# Mutations in an antibody Fv against immunity protein Imm1

The target, immunity protein Imm1: MLVIESWVINDDSPVPVSSEVVLEALRARIDRGQRETWLASSSGRVLAFVTNTERAMVMLLEEEGDPGEHAVDPEAEGSSDGFVLSNEQDDEYPDEDTVPIGEAFRLVEHIVGTGSWPTNARWVGDR

The starting Fv, numbered sequentially along each chain: VH: QVQLVQSGAEVKKPGASVKVSCKAFGYDSYLRPLHWVRQAPGQGLEWVGWIRFFRGKKRYAQKFQGRVTMTRDTSISTAYMELSRLRSDDTAVYYCARLEVDENPDNHSWGQGTMVTVSS VL: DIQMTQSPSSVSASVGDRVTIACQASQYSDKNLNWYQQRPGKAPQLLIYATDNLASGVPSRFSGSGSGTDFTLTINSLQPEDFATYYCQQSGKSSTTFGGGTKLEIK

In silico complex, binder last:
Amino acid sequence: MLVIESWVINDDSPVPVSSEVVLEALRARIDRGQRETWLASSSGRVLAFVTNTERAMVMLLEEEGDPGEHAVDPEAEGSSDGFVLSNEQDDEYPDEDTVPIGEAFRLVEHIVGTGSWPTNARWVGDR
Amino acid sequence: QVQLVQSGAEVKKPGASVKVSCKAFGYDSYLRPLHWVRQAPGQGLEWVGWIRFFRGKKRYAQKFQGRVTMTRDTSISTAYMELSRLRSDDTAVYYCARLEVDENPDNHSWGQGTMVTVSS
Amino acid sequence: DIQMTQSPSSVSASVGDRVTIACQASQYSDKNLNWYQQRPGKAPQLLIYATDNLASGVPSRFSGSGSGTDFTLTINSLQPEDFATYYCQQSGKSSTTFGGGTKLEIK
Repeated sequence: MLVIESWVINDDSPVPVSSEVVLEALRARIDRGQRETWLASSSGRVLAFVTNTERAMVMLLEEEGDPGEHAVDPEAEGSSDGFVLSNEQDDEYPDEDTVPIGEAFRLVEHIVGTGSWPTNARWVGDR
Repeated sequence: QVQLVQSGAEVKKPGASVKVSCKAFGYDSYLRPLHWVRQAPGQGLEWVGWIRFFRGKKRYAQKFQGRVTMTRDTSISTAYMELSRLRSDDTAVYYCARLEVDENPDNHSWGQGTMVTVSS
Repeated sequence: DIQMTQSPSSVSASVGDRVTIACQASQYSDKNLNWYQQRPGKAPQLLIYATDNLASGVPSRFSGSGSGTDFTLTINSLQPEDFATYYCQQSGKSSTTFGGGTKLEIK
């Protein structure tokens, strides 16, 4: 039997979320105006999801202090704002450092379910 | 708890540049700004700008536009502030700081300060 | 950018007095307002965050209040160690502003 890495949404519930539930949880948070979501895994990994409702920055860290990896959209041009962090700071990201919201949801669902970026995902290291 | 350790004091002549470093220890937020704040002798606190480790996004106070450059090296968790075309009224202690609290006051931190003296 | 007007610029008071320091923002920002204490030769230290929350280890004689554009720091029963300069601070959309400071001196 494989041991499945479990994920918890920080500052929300101590109950682990499954890949089947995580998107509902993210949408509920977005509907409440919570655009920055951090998940922590049982193995010490961290997943960040920051959205402006149309696009999201998705970042995966392997441990504390890891600059991590983030999903990219290399053909996207321009920048978007509205990425409001929980401390009310309004971030702007180049569109190439974010992905459309639907893709971001698919990435989070896959990572929560399998522990890895999807094989067709594009990402870069920030190390 | 975030600890911020800055480079040592600098003495410069007018027209030169200075580069101050700030190393973060126990860093728990990659997306939050790292601020630079200065204080001239006997004066109040003056915001210079901020930089974020993620992709190096930055904002400068309008007063410093064109003279300040902020950079970072994520591999050593270090941020830099460079101020060019120094004048005597740039003499100050320069601090790096985490000003955001995020419901935990222990996320707030100041470096020890770097005295920069500009004199002929 | 938000401008912060802090008053008074200095105050003399005796041990045991109640001191009130005001901070007014130039526009409504609905943002966390912080208060700092700075002793000579030291970096500022957080006293109050999010308008009225005491930072770790801060005595209960310190309190903060306010909303919108008007904020107050109150020190009840002033102690000798409270001699310092006090600053308010608030973040705007992409910038940060400090008040001009209030120097508290013992009479």

All structures and outcomes described here are computed predictions, and none comes from an experiment.

1. The candidate with light G92Y is predicted to bind worse than the starting design, which remains the baseline. Light Gly92 has no lasting contact with Imm1, and with tyrosine there the Fv finds no reliable placement. No lost contact explains the result.

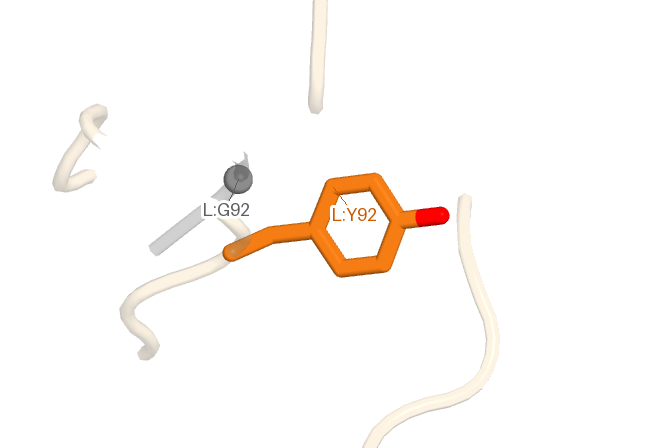
Light G92Y, with the old side chain in gray and the new in orange; target residues, blue in the close-ups, are too distant to be drawn here. Dashes in these pictures mark polar contacts in a single prediction; some don't hold up in repeat predictions, and the text doesn't count them.

2. Heavy F54N reduces predicted binding and is set aside. In the baseline, heavy Phe54 of CDR-H2 rests against target Met57, His70 and Tyr93, whereas the candidate's position is uncertain. A small, polar amide is probably a poor substitute for a ring on this patch of sulfur-containing and aromatic side chains.

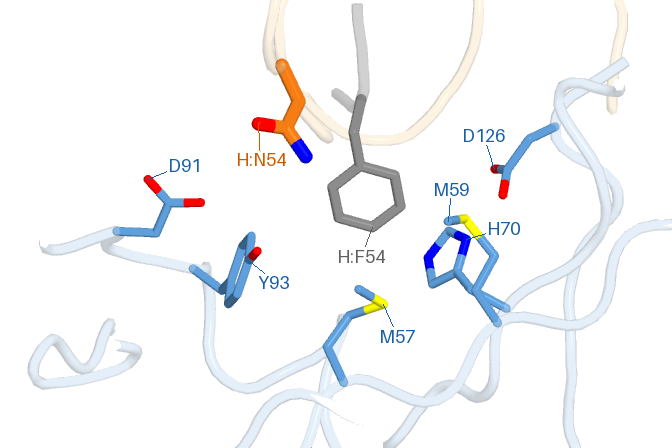
Heavy F54N beside target Met57, Met59, His70 and Tyr93.

3. With heavy R52H + R55Y, computed binding goes down, so the baseline stands. These CDR-H2 arginines form salt bridges, heavy Arg52 with target Asp91 and heavy Arg55 with target Asp97. The candidate has no well-defined binding mode. Losing positive charge opposite two carboxylates is a likely cause, though the two mutations cannot be judged separately.

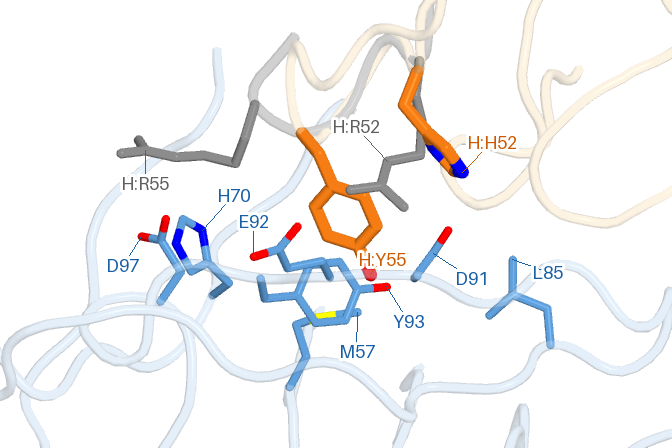
Heavy R52H + R55Y laid onto the baseline pose, near target Asp91, Tyr93 and Asp97.

4. Heavy L31K comes out behind in the prediction and is dropped. Heavy Leu31, in CDR-H1, nestles against target Trp38, Met57 and Met59, while the lysine candidate cannot be placed with confidence. Burying a charge among these hydrophobic side chains is presumably costly.

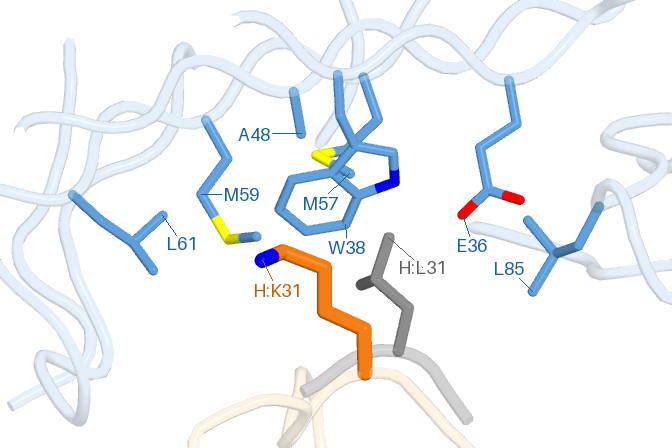
Heavy L31K superimposed on the baseline pose, with target Trp38, Met57 and Met59.

5. Heavy R52K is predicted to bind more tightly and becomes the baseline. Heavy Lys52 forms a salt bridge with target Asp91, just as arginine does. The exchange preserves the charge with a smaller end group, but the contacts do not show why lysine is preferred.

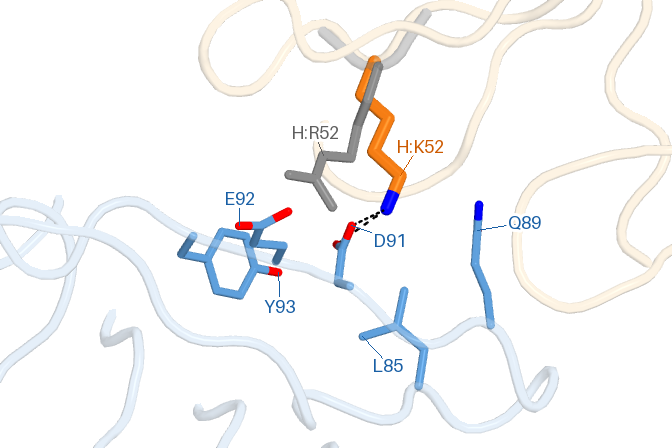
Heavy R52K with target Gln89, Asp91 and Tyr93.

6. Heavy R32Y is predicted to bind far worse and is discarded. Heavy Arg32 of CDR-H1 makes a salt bridge to target Glu36 and a hydrogen bond to target Ser86. With tyrosine, no dependable complex emerges, probably because a neutral ring cannot reproduce the charge pairing.

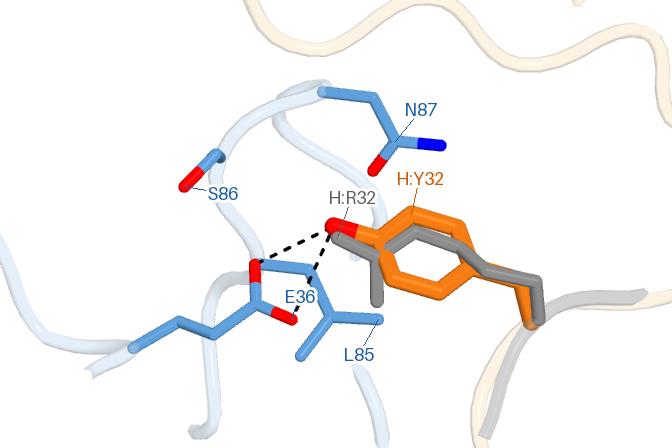
Heavy R32Y near target Glu36, Leu85, Ser86 and Asn87.

7. For heavy D102S + P105G, both in CDR-H3, computed binding goes down sharply, and neither mutation is kept. Heavy Asp102 only grazes target Ser86 and Asn87, and heavy Pro105 has no persistent contact, yet the candidate's placement is unresolved. Such sparse contacts do not explain the loss. Exchanging rigid proline for flexible glycine may loosen the loop, but that mutation is not tested alone.

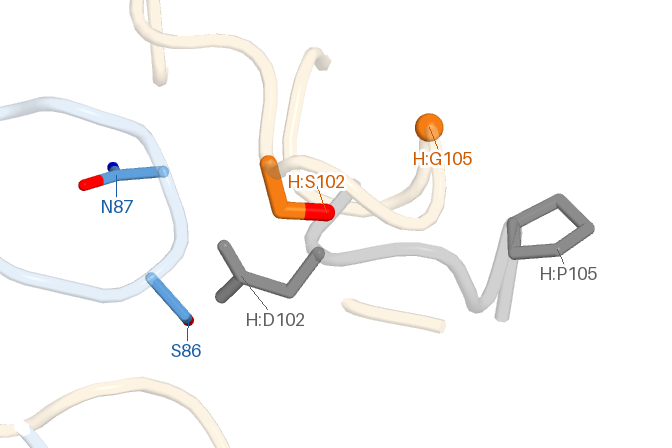
Heavy D102S + P105G with target Ser86 and Asn87.

8. Heavy K52H is predicted to bind more weakly, so lysine stays. The baseline pairs heavy Lys52 with target Asp91, while the candidate lacks a trustworthy pose. Histidine is shorter and mostly uncharged at neutral pH, which may make it a poorer partner for that aspartate.

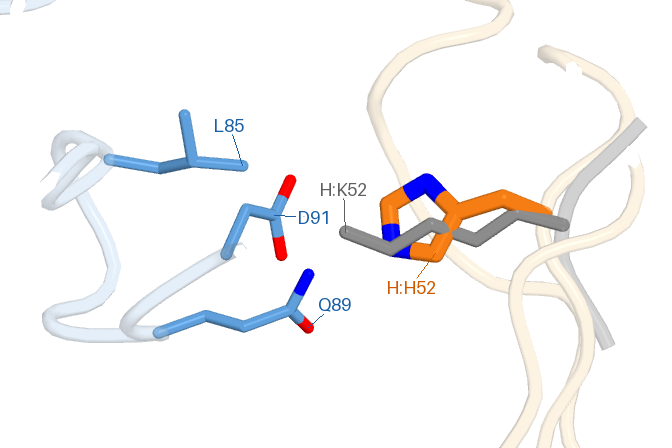
Heavy K52H alongside target Leu85, Gln89 and Asp91.

9. Heavy Y30L + K57Y comes out far ahead in the prediction, and both mutations enter the baseline. In CDR-H1, heavy Tyr30 lies against target Met59 and Pro67, whereas leucine only brushes target Leu61, Asp66 and Pro67. In CDR-H2, heavy Lys57 hydrogen-bonds to the backbone of target Glu92; tyrosine instead leans on target Tyr93 and Pro94 and hydrogen-bonds to target Asp97.

Elsewhere, the backbone of heavy Leu31 gains a hydrogen bond to target Gln89, heavy Arg32 meets target Asn87, and heavy Arg55 meets target His70. Heavy Phe54 loses touch with target Tyr93, and framework heavy Thr74 loses its hydrogen bond to the backbone of target Asp126. The ring and hydroxyl of heavy Tyr57 plausibly help, but the gain belongs to the pair.

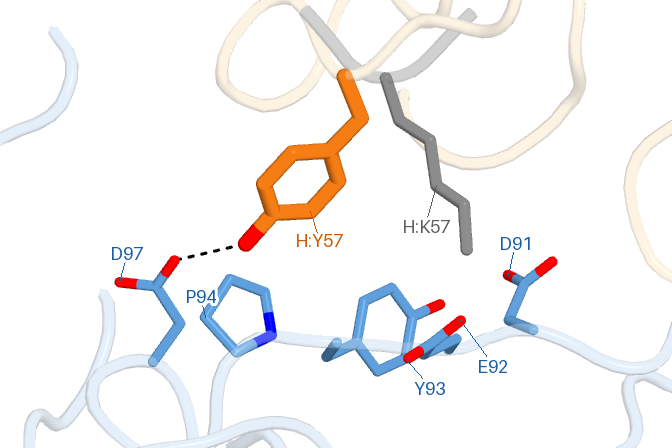
Heavy K57Y with target Glu92, Tyr93, Pro94 and Asp97.

10. With heavy L31M, predicted binding is greatly reduced, and leucine is retained. Heavy Leu31 contacts target Trp38 and Met59, and its backbone hydrogen-bonds to target Gln89. Methionine is also hydrophobic, yet yields no reliable complex, suggesting that the site selects for shape as well as nonpolar character.

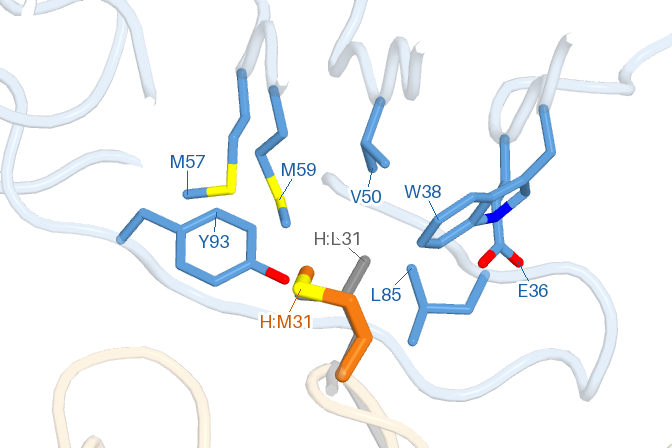
Heavy L31M among target Trp38, Val50, Met57 and Met59.

11. Heavy R32V + R55S falls far behind in the prediction and is not carried forward. Heavy Arg32 bridges to target Glu36, hydrogen-bonds to Ser86 and lies along Leu85 and Asn87. Heavy Arg55 rests on target His70 and forms salt bridges with Asp97 and Asp126. The candidate cannot be placed reliably, probably because short, neutral side chains supply neither the reach nor the charge. Each mutation's share is unknown.

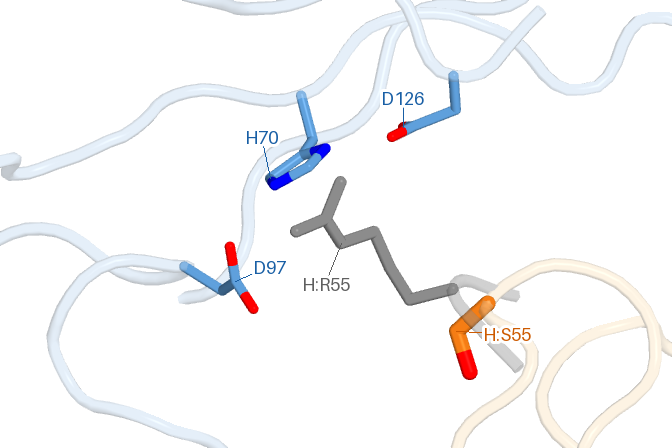
Heavy R55S laid onto the baseline pose, with target His70, Asp97 and Asp126.

12. Heavy L31V + R32S is predicted to bind much more weakly, leaving the baseline in place. Heavy Leu31 engages target Trp38, Met59 and Gln89, while heavy Arg32 engages target Glu36 and the stretch from Leu85 to Asn87. Shortening both leaves the binding mode uncertain. Poorer hydrophobic fit and lost charge may each contribute, in keeping with the single mutations at these positions.

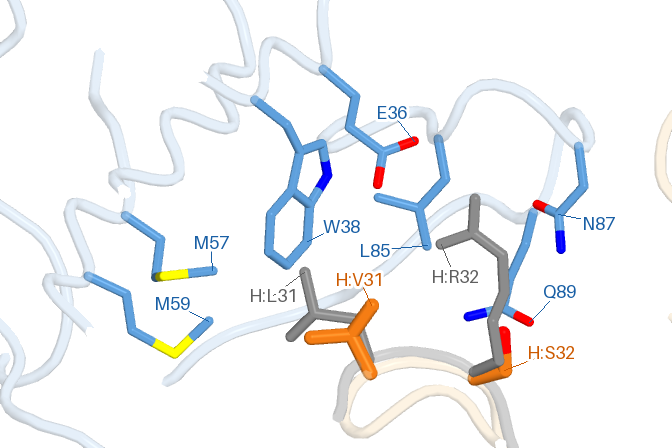
Heavy L31V + R32S near target Glu36, Trp38, Met59 and Asn87.

13. Heavy K52V + Y57H leaves predicted binding essentially unchanged, and the baseline is kept. The Fv, however, sits differently. Heavy Val52 has no stable contact in place of the salt bridge to target Asp91. Heavy His57 lies against target Trp38 and Gly65, whereas tyrosine meets target Tyr93, Pro94 and Asp97. The tie therefore says little about whether these residues would suit the baseline arrangement.

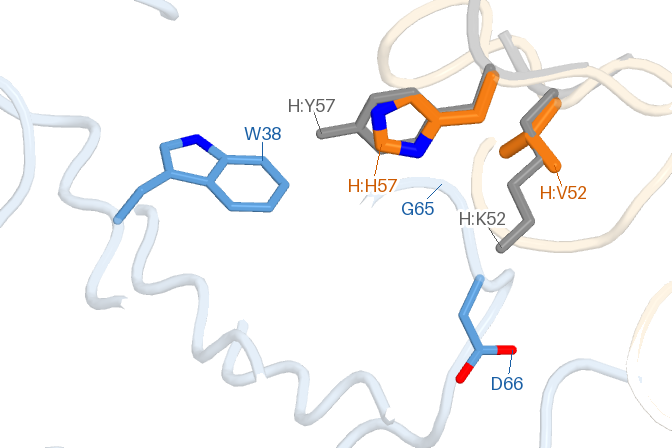
Heavy K52V + Y57H, with the baseline binder laid onto the candidate's pose, beside target Trp38, Gly65 and Asp66.

14. Heavy L30Y + light T51I is predicted to bind worse, and neither is adopted. Heavy Leu30 only skims target Leu61, Asp66 and Pro67; the restored tyrosine presses against target Gly65 and Pro67 and hydrogen-bonds to the Gly65 backbone. Light position 51, in CDR-L2, has no consistent contact before or after. Added contacts thus need not bring an advantage, although an indirect effect of the light mutation cannot be excluded.

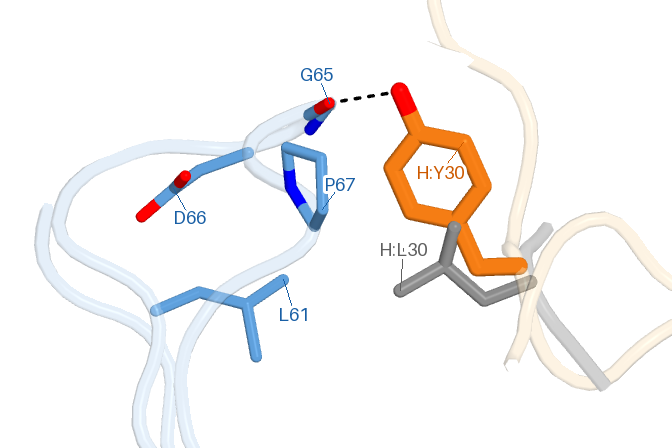
Heavy L30Y next to target Leu61, Gly65, Asp66 and Pro67.

15. With heavy P33R + light D30E, computed binding goes up, making this candidate the baseline. Heavy Pro33 of CDR-H1 simply rests on target Gln89. Arginine keeps that contact, hydrogen-bonds to Gln89 through its own backbone, hydrogen-bonds to the backbone of target Asp90, and forms a salt bridge with target Asp91.

Heavy Lys52 also gains a hydrogen bond to target Tyr93, heavy Phe54 regains contact with that residue, and heavy Glu100 meets target Asn87. Light position 30, in CDR-L1, has no lasting contact in either form. The new polar network is a plausible explanation, though neither mutation is tested alone.

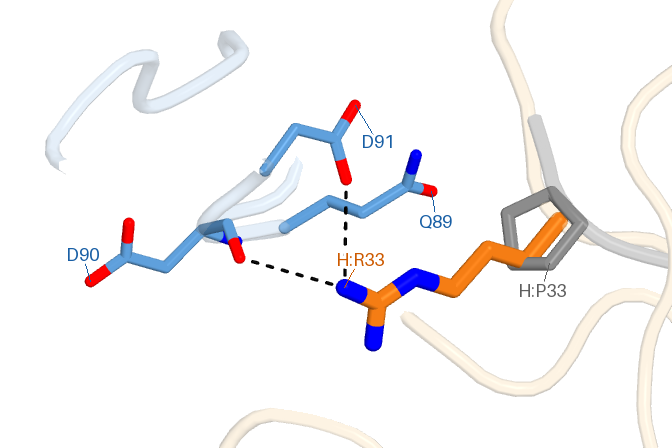
Heavy P33R with target Gln89, Asp90 and Asp91.

16. Heavy R33S comes out behind in the prediction, so arginine stays. Serine keeps the backbone hydrogen bond to target Gln89 and adds one from its side chain, but the links to target Asp90 and Asp91 disappear. Heavy Lys52 also loses its hydrogen bond to target Tyr93, and light Lys93 no longer rests against target Asp90. This single mutation suggests that arginine's reach and charge matter beyond the backbone bond.

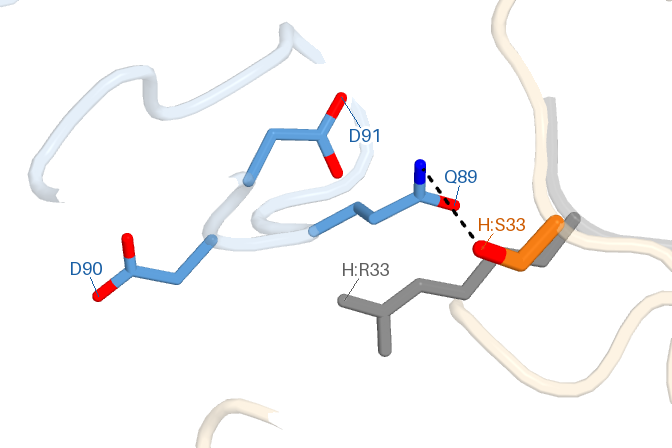
Heavy R33S with target Gln89, Asp90 and Asp91.

The best design overall is candidate 15, which carries heavy Y30L + P33R + R52K + K57Y and light D30E. It is predicted to bind far better than the starting Fv, with a confidently modelled interface.

Its sequence: VH: QVQLVQSGAEVKKPGASVKVSCKAFGYDSLLRRLHWVRQAPGQGLEWVGWIKFFRGYKRYAQKFQGRVTMTRDTSISTAYMELSRLRSDDTAVYYCARLEVDENPDNHSWGQGTMVTVSS VL: DIQMTQSPSSVSASVGDRVTIACQASQYSEKNLNWYQQRPGKAPQLLIYATDNLASGVPSRFSGSGSGTDFTLTINSLQPEDFATYYCQQSGKSSTTFGGGTKLEIK

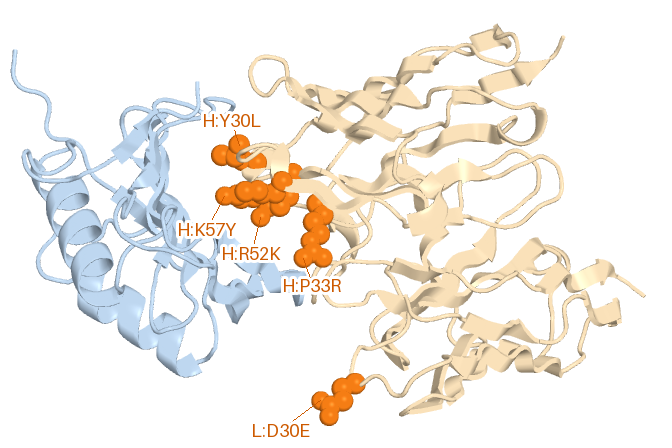
The whole final complex, with Imm1 in pale blue, the Fv in pale orange and side chains that differ from the start as orange spheres.

Against Imm1, the predictions favor an interface carried by heavy CDR-H1 and CDR-H2, combining hydrophobic fit with positive charge. The target patch around Trp38, Met57, Met59 and Tyr93 is best served by leucine at heavy 31 and phenylalanine at heavy 54. Heavy Leu30 and Tyr57 are favored as a pair, with the leucine finally resting on target Met59.

The acidic target residues appear to call for long, basic side chains: heavy Arg32 for Glu36, heavy Arg33 and Lys52 for Asp91, and heavy Arg55 for Asp97 and Asp126. Light Lys93, which is never varied, adds salt bridges to target Asp81 and Asp90.

In this binding mode, the predictions disfavor neutral replacements for those basic heavy residues, a charge or even a different hydrophobic shape at heavy 31, and a small polar residue at heavy 54. They also favor leaving light Gly92 and the pair of heavy Asp102 and Pro105 alone, although these make little direct contact with the target.